The target is a PadR family transcriptional regulator from Deinococcus.

Target sequence: MNPLKSGTIDLVLLSALRDRPRYGLEILDHINERSGGLFDMKEGSLYPALHRLVKAGWVDSEWQPSQKGGAARKVYHLTDSGLG

Starting nanobody, numbered sequentially along the chain: QVQLVESGGGLVQAGGSLRLSCAASGRTSSIEIVGWFRQAPGKERDIVAAIFIGDGRTYYADSVKGRFTISRDNAKNTVYLQMNSLKPEDTAVYYCNAGSLNSGTLEDGVSWGQGTQVTVSS

The predicted pose of the binder on its target:
Amino acid sequence: MNPLKSGTIDLVLLSALRDRPRYGLEILDHINERSGGLFDMKEGSLYPALHRLVKAGWVDSEWQPSQKGGAARKVYHLTDSGLG
Amino acid sequence: QVQLVESGGGLVQAGGSLRLSCAASGRTSSIEIVGWFRQAPGKERDIVAAIFIGDGRTYYADSVKGRFTISRDNAKNTVYLQMNSLKPEDTAVYYCNAGSLNSGTLEDGVSWGQGTQVTVSS
């Protein structure tokens, strides 16, 4: 059983957003740092999983205002919609 | 090395209730989040509900909100899924799994168990 199957990745992503909102590459870096590289997660695995969680309503995203001269970036955060 | 064992499934009429259990054993102190998933024949395994073990924060799929409740008993290392107002479309094998950013737990390979069958008849 591969612990990085899509369901396991979803749980890892939720954990990575628990303490604060993060943009996508920041999530990736956080997971890889915390796991000591065990997940070896890449953008190709990250964004499909984030998309699933956004569609489920467990994660939401919002555009941050652009940095000086830079493009706006999506910041992801856990929603309150799962609070029971 | 963490083992998760699902139980509590069965056959129930539509409108009925079941409570599933996910018992954890081994090095459970590193578990950060537990999720329930389900897989119906011919479909992908979908996440149903999740709970953060530390503070009890919960998440639910839209299809089960208001009907299912995930809860924890940290003293027993057990997570529950109370399923009320069951519908035929809830028929599936239900699985629990755990997540952690702590490398120790995931290095030991928290793997899918055999699951527990829930069948809802009309």
């Amino acid at each position: 059983m591969n612990p990085l199957k899509s369901g396991t990745i979803d749980l890892v992503l939720l954990s990575a957003l628990r303490d604060r909102p993060r943009y996508g590459l920041e999530i990736l870096d956080h997971i890889n740092e915390r796991s000591g590289g065990l997940f070896d997660m890449k953008e190709g695995s990250l964004y499909p999983a984030l998309h699933r969680l956004v569609k489920a309503g467990w994660v939401d995203s919002e555009w941050q205002p652009s940095q000086k001269g830079g493009a706006a970036r999506k910041v992801y955060h856990l929603t309150d919609s799962g609070l029971g | 090395q963490v083992q998760l064992v699902e139980s509590g499934g069965g056959l129930v009429q539509a409108g009925g209730s079941l409570r599933l259990s996910c018992a954890a054993s081994g090095r459970t102190s590193s578990i950060e989040i537990v999720g329930w998933f389900r897989q119906a024949p011919g479909k992908e395994r979908d996440i149903v509900a999740a709970i953060f073990i530390g503070d009890g924060r919960t998440y639910y799929a839209d299809s089960v909100k208001g009907r299912f409740t995930i809860s924890r008993d940290n003293a027993k290392n057990t997570v529950y899924l109370q399923m009320n107002s069951l519908k035929p479309e809830d028929t599936a094998v239900y699985y629990c799994n755990a997540g952690s950013l702590n490398s120790g737990t995931l290095e030991d390979g928290v793997s899918w168990g055999q699951g527990t069958q829930v069948t809802v008849s009309s």

Every structure and binding outcome described here is computed rather than measured.

Round 1 tries D108E in CDR3, and predicted affinity is essentially unchanged. The aspartate has no stable partner, and the longer glutamate only grazes target L38. The starting design remains the current lead.

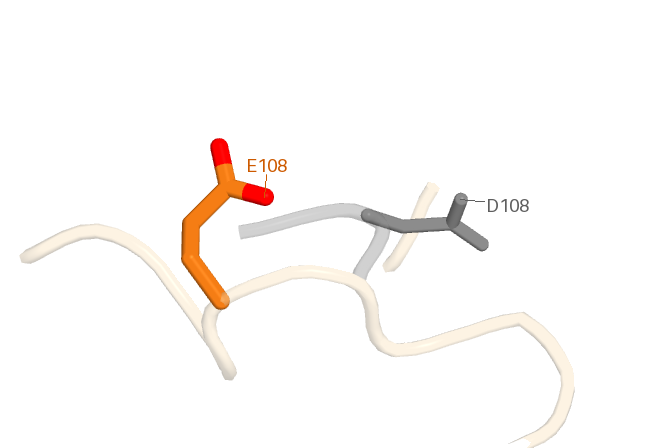
D108E, with the old side chain in gray and the new in orange; target residues, blue in close-ups, are too distant to appear here. In every panel, a dashed line is a polar contact in that particular model; some don't hold up in repeat predictions, and the text doesn't count them.

Round 2 makes E32I in CDR1, which is predicted to diminish binding. The glutamate forms a salt bridge with target R34 that isoleucine cannot replace, and the variant has no reliable placement on the target. The charge pair may help position the nanobody.

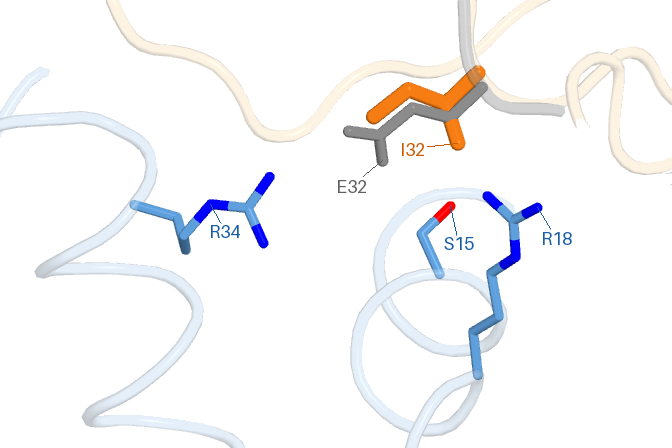
E32I beside target S15, R18 and R34.

Round 3 combines D55S/T58W/L101Q and is predicted to be harmless, though without benefit. In CDR2, position 55 stays peripheral, while the new tryptophan lies against target S81 and G82 with backbone hydrogen bonds. In CDR3, Q101 trades leucine's contacts with target A16 and I31 for hydrogen bonds to S15 and H30. Gains and losses may cancel, and the edits are dropped.

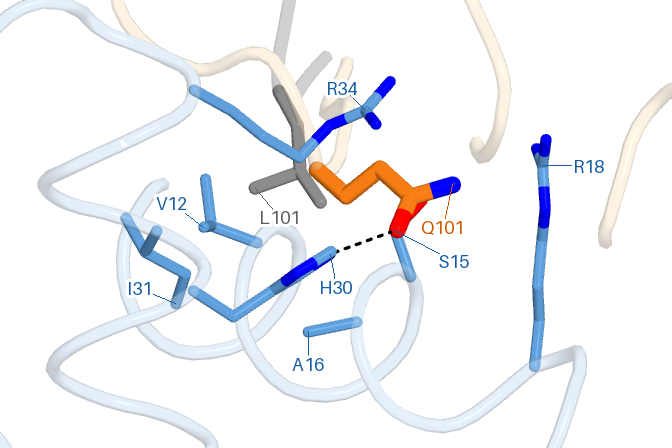
L101Q among target S15, A16, H30, I31 and R34.

Round 4 introduces G99L/E107R/G109D in CDR3 and gives a better predicted binder. Where glycine hardly reaches target L11, leucine rests against both L11 and V12. R107 is looser against target L38 than the glutamate, and position 109 has no lasting contact either way. Covering the hydrophobic helix surface is a plausible cause, but no edit is isolated. All three enter the current lead.

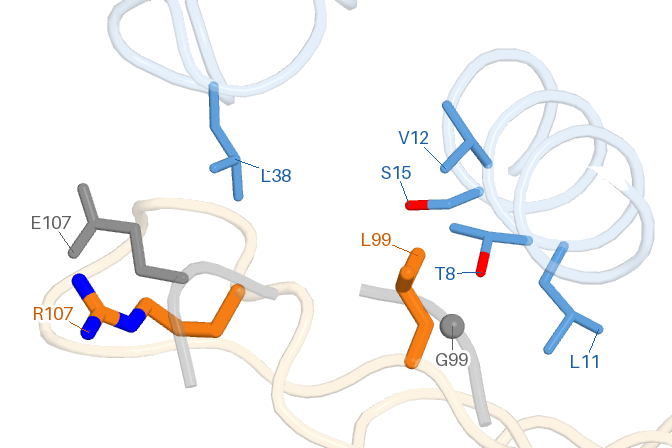
G99L/E107R with target L11, V12 and L38.

Round 5 tests R57T in CDR2, and the modelled interaction holds steady. Threonine removes a positive charge near target R18 and hydrogen bonds to that residue, but binder E32 loses its salt bridge to R18, perhaps offsetting the relief. The edit is not kept.

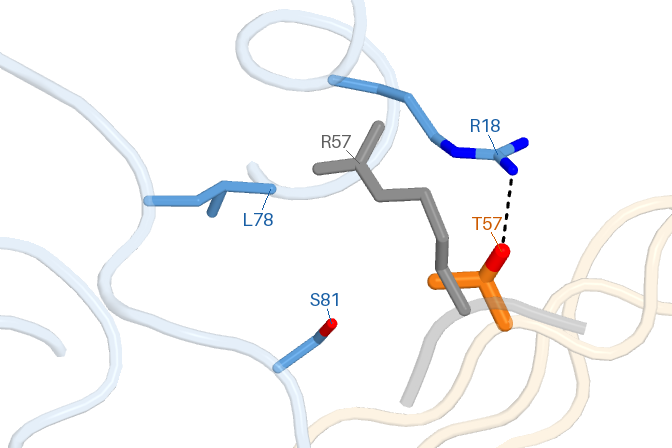
R57T near target R18, L78 and S81.

Round 6 places G54S in CDR2, with about the same predicted affinity. The hydroxyl turns a faint contact with target R18 into a hydrogen bond, which may gain little over bonding to water. The current lead stands.

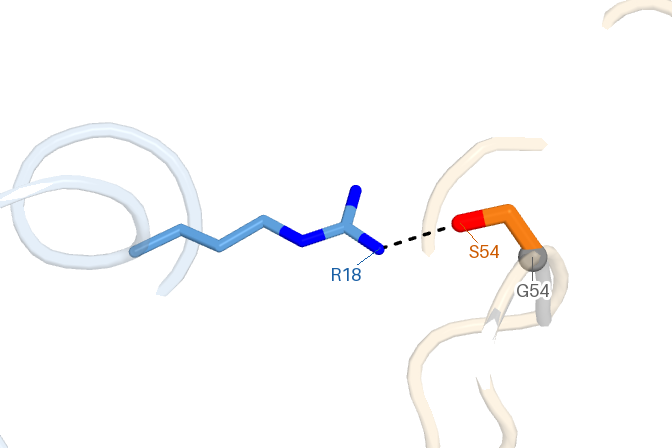
G54S next to target R18.

Round 7 applies G35R/L101V/G104P and yields a far poorer predicted binder, with no dependable pose. In the current lead, G35 of CDR1 sits just within reach of target L11, while L101 and G104 brush target R34. A bulky charge beside L11 could be disruptive, as could a proline constraining CDR3, but the two explanations cannot be separated.

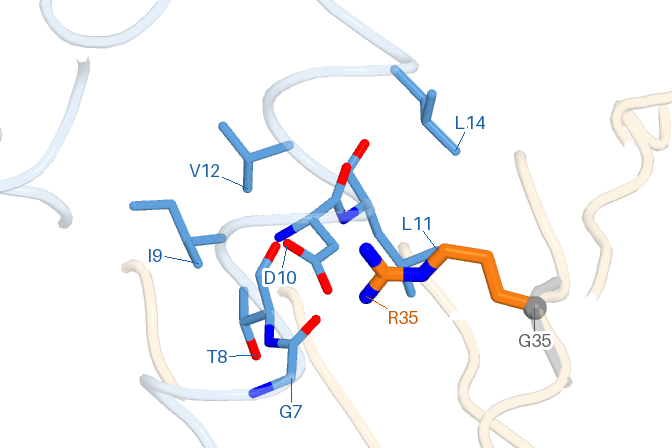
G35R overlaid on the earlier pose, near target G7, D10, L11 and L14.

Round 8 tries A50W/Y59I/D108V, and predicted affinity is much lower. Before the edits, binder A50 and Y59 both lie against target W58, with Y59 also on target L78 and D108 on target F39. The variant cannot be placed with confidence, so crowding of target W58 by the new tryptophan is only a conjecture.

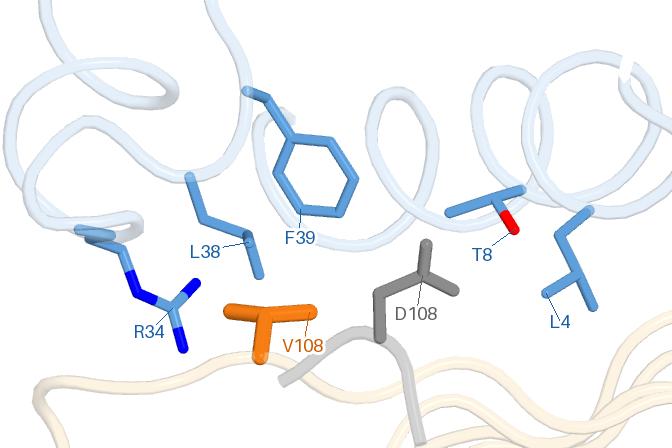
D108V overlaid on the earlier pose, with target T8, L38 and F39.

Round 9 makes N102D in CDR3, which is predicted to boost binding. Neither side chain touches the target consistently. Elsewhere, binder T58 and Y59 gain contacts with target S81, but the contacts offer no direct explanation for the edit's effect. D102 joins the current lead.

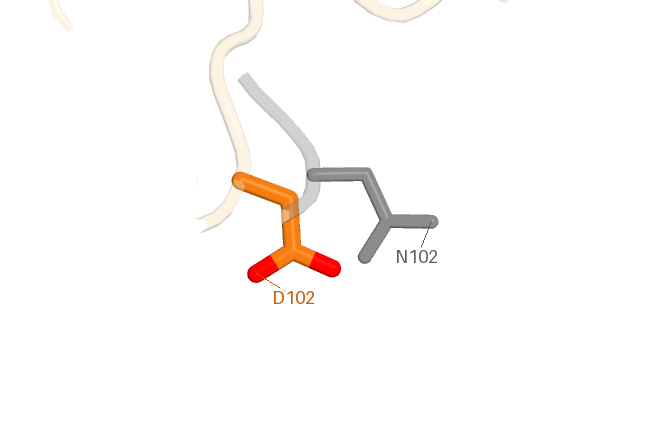
N102D, with no target residue close enough to draw.

Round 10 combines E32I/L101N/D108E, and the modelled interaction gets weaker. I32 lies against target R18 but gives up salt bridges to R18 and R34 and a hydrogen bond to S15. N101 only skims target R34. The pose shifts, and E108 leaves target L38 to pair with R34, apparently without making up for the losses.

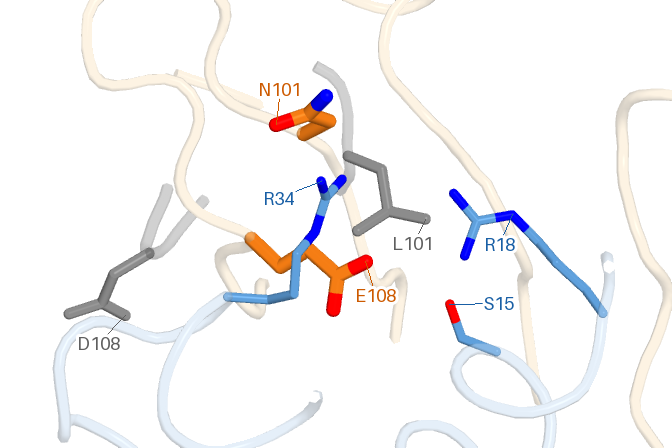
L101N/D108E near target S15, R18 and R34, with the old binder overlaid on the new pose.

Round 11 tests E32I/D108E/V110T, a set predicted to be very harmful. Position 32 again loses its polar contacts, E108 lies on target T8 instead of L38, and position 110 remains unengaged. This time E108 supplies no replacement salt bridge to target R34, which may explain the larger drop.

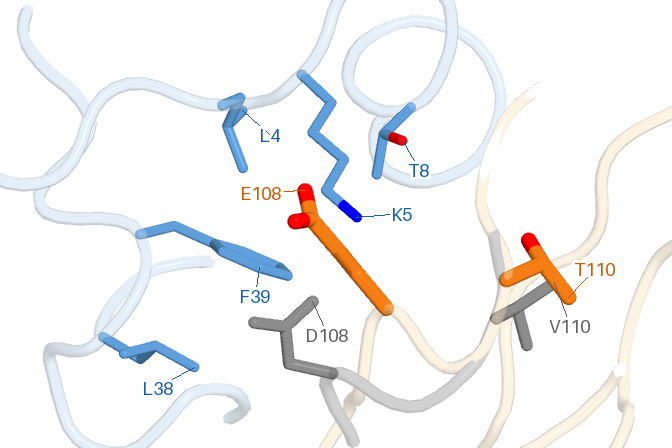
D108E/V110T with target K5, T8, L38 and F39.

Round 12 introduces S29F/E32I/D108E and leaves predicted binding about level. Position 29 in CDR1 has no regular partner before or after. I32 forfeits the same polar contacts, while E108 bridges to target R34 in a shifted pose. Losing E32 can thus be tolerated, although the contacts do not show why this fares better than round 10. The current lead is unchanged.

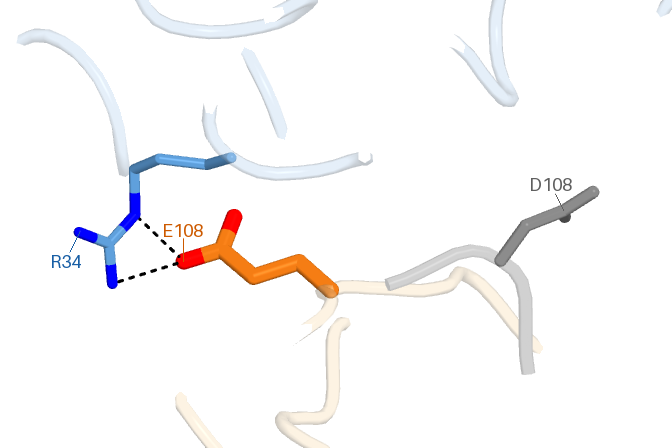
D108E beside target R34, with the old binder overlaid on the new pose.

Round 13 applies T58W/N97I/L99R, and predicted affinity is far lower. The tryptophan covers target S81 to L83, and I97 gains packing against target G7 and L11. R99 keeps leucine's partners and hydrogen bonds to target S15, but brings positive charge onto a hydrophobic patch near target R34. Since T58W is tolerated in round 3, the arginine is a reasonable suspect, though N97I cannot be excluded.

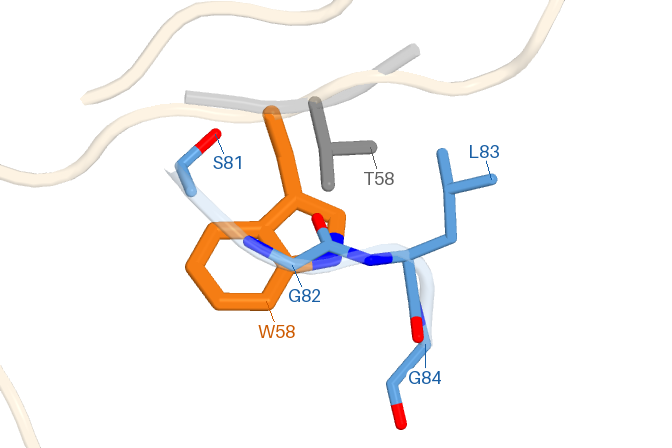
T58W along target S81, G82, L83 and G84.

Round 14 tries E32I/I33E/D108E and produces a much poorer predicted binder that finds no trustworthy pose. Besides removing the E32 salt bridges, it puts an acid where binder I33 meets target L11 and L14. Burying a charge against those leucines is probably costly.

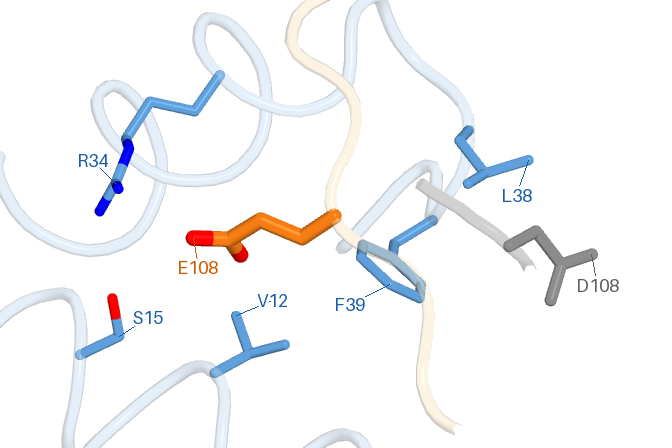
D108E overlaid on the earlier pose, near target R34, L38 and F39.

Round 15 makes Y59I/L99W/G104R, and the modelled interaction gets much weaker. I59 retains target W58 and L78 but loses S81. W99 contacts target V12 and F39 while abandoning L11, and R104 loses glycine's slight contact with target R34. A poorer fit at binder position 59 or 99 may be responsible.

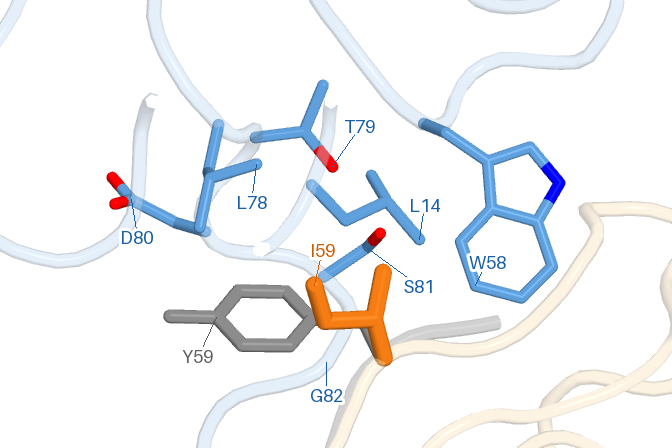
Y59I among target W58, L78, T79 and S81.

Round 16 combines L101N/L106W/V110T in CDR3 and is predicted to be helpful. W106 preserves leucine's contacts with target R34 and F39, including the backbone hydrogen bond to R34, and trades S35 for V12, S15, A16 and I31. The broad indole appears well suited to this largely nonpolar surface between helices. N101 has little contact, T110 gains a backbone hydrogen bond to target K5, and binder D108 now forms a salt bridge with that lysine. The three edits enter the current lead and share the credit.

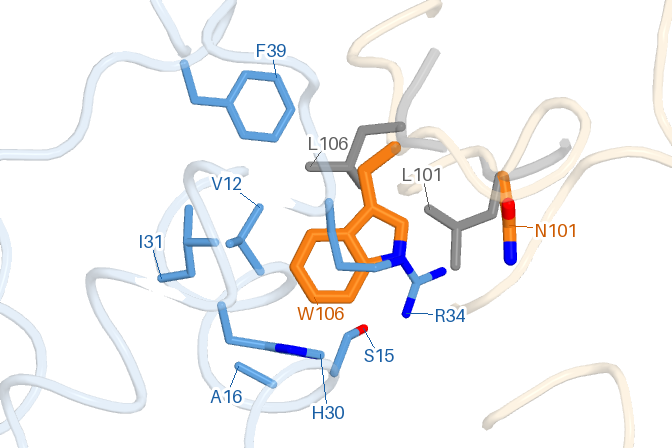
L101N/L106W with target V12, S15, A16, I31, R34 and F39.

Round 17 tests E32I/W106G/D108E, which is predicted to diminish binding sharply. Glycine removes nearly all of the tryptophan's contacts, and I32 loses the salt bridge to target R34. E108 pairs with R34 instead, leaving the aspartate's site at target L4, K5, T8 and F39. Each loss could contribute.

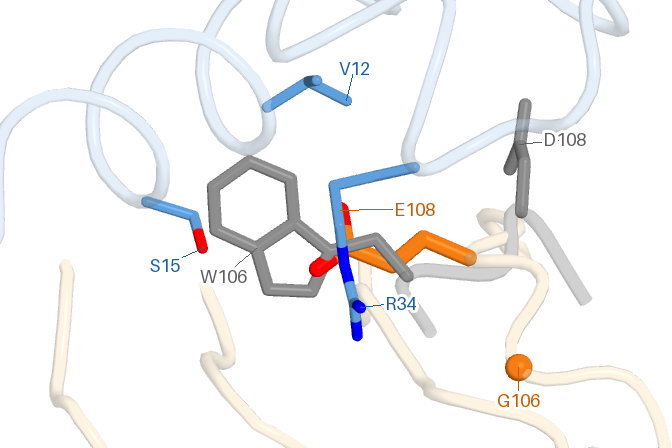
W106G/D108E near target V12, S15 and R34, with the old binder overlaid on the new pose.

The best design is that of round 16, carrying G99L/L101N/N102D/L106W/E107R/G109D/V110T, all in CDR3. It is a far better predicted binder than the start, with an interface modelled at moderate confidence.

Final sequence: QVQLVESGGGLVQAGGSLRLSCAASGRTSSIEIVGWFRQAPGKERDIVAAIFIGDGRTYYADSVKGRFTISRDNAKNTVYLQMNSLKPEDTAVYYCNALSNDSGTWRDDTSWGQGTQVTVSS

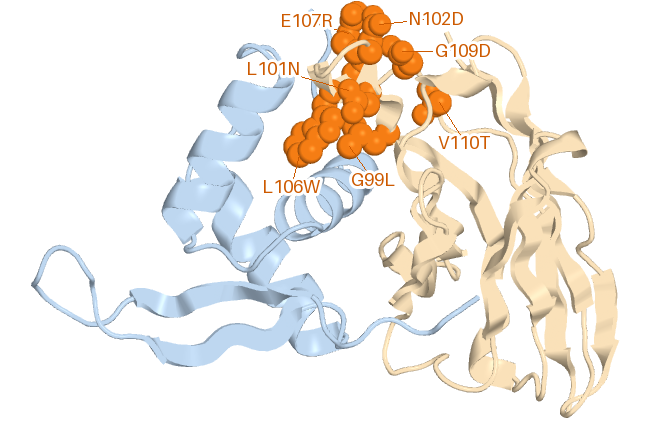
The final complex, with the target pale blue, the binder pale orange and side chains that differ from the start as orange spheres.

The predictions favor hydrophobic coverage of the target's helical face: binder I33, F37 and L99 around target L11, F52 at target L14, and a large aromatic at 106 spanning target V12, A16, I31 and F39. A second patch, centred on target W58, is covered by binder I47, A50, Y59 and A61, where a small residue at 50 and tyrosine at 59 look safest. Around these patches the models favor acids, with binder E32, D55 and D108 facing target R34, R18 and K5 respectively. Aspartate at 102 is the only edit predicted to help in isolation, despite having no steady contact.

The predictions argue against charge at binder positions 33, 35 and 99, tryptophan at 50 or 99, and glycine at 106, though each warning comes from combined edits. Replacing E32 with isoleucine is usually unfavorable, and small hydroxyl side chains at 54 or 57 that hydrogen bond to target R18 bring no predicted gain.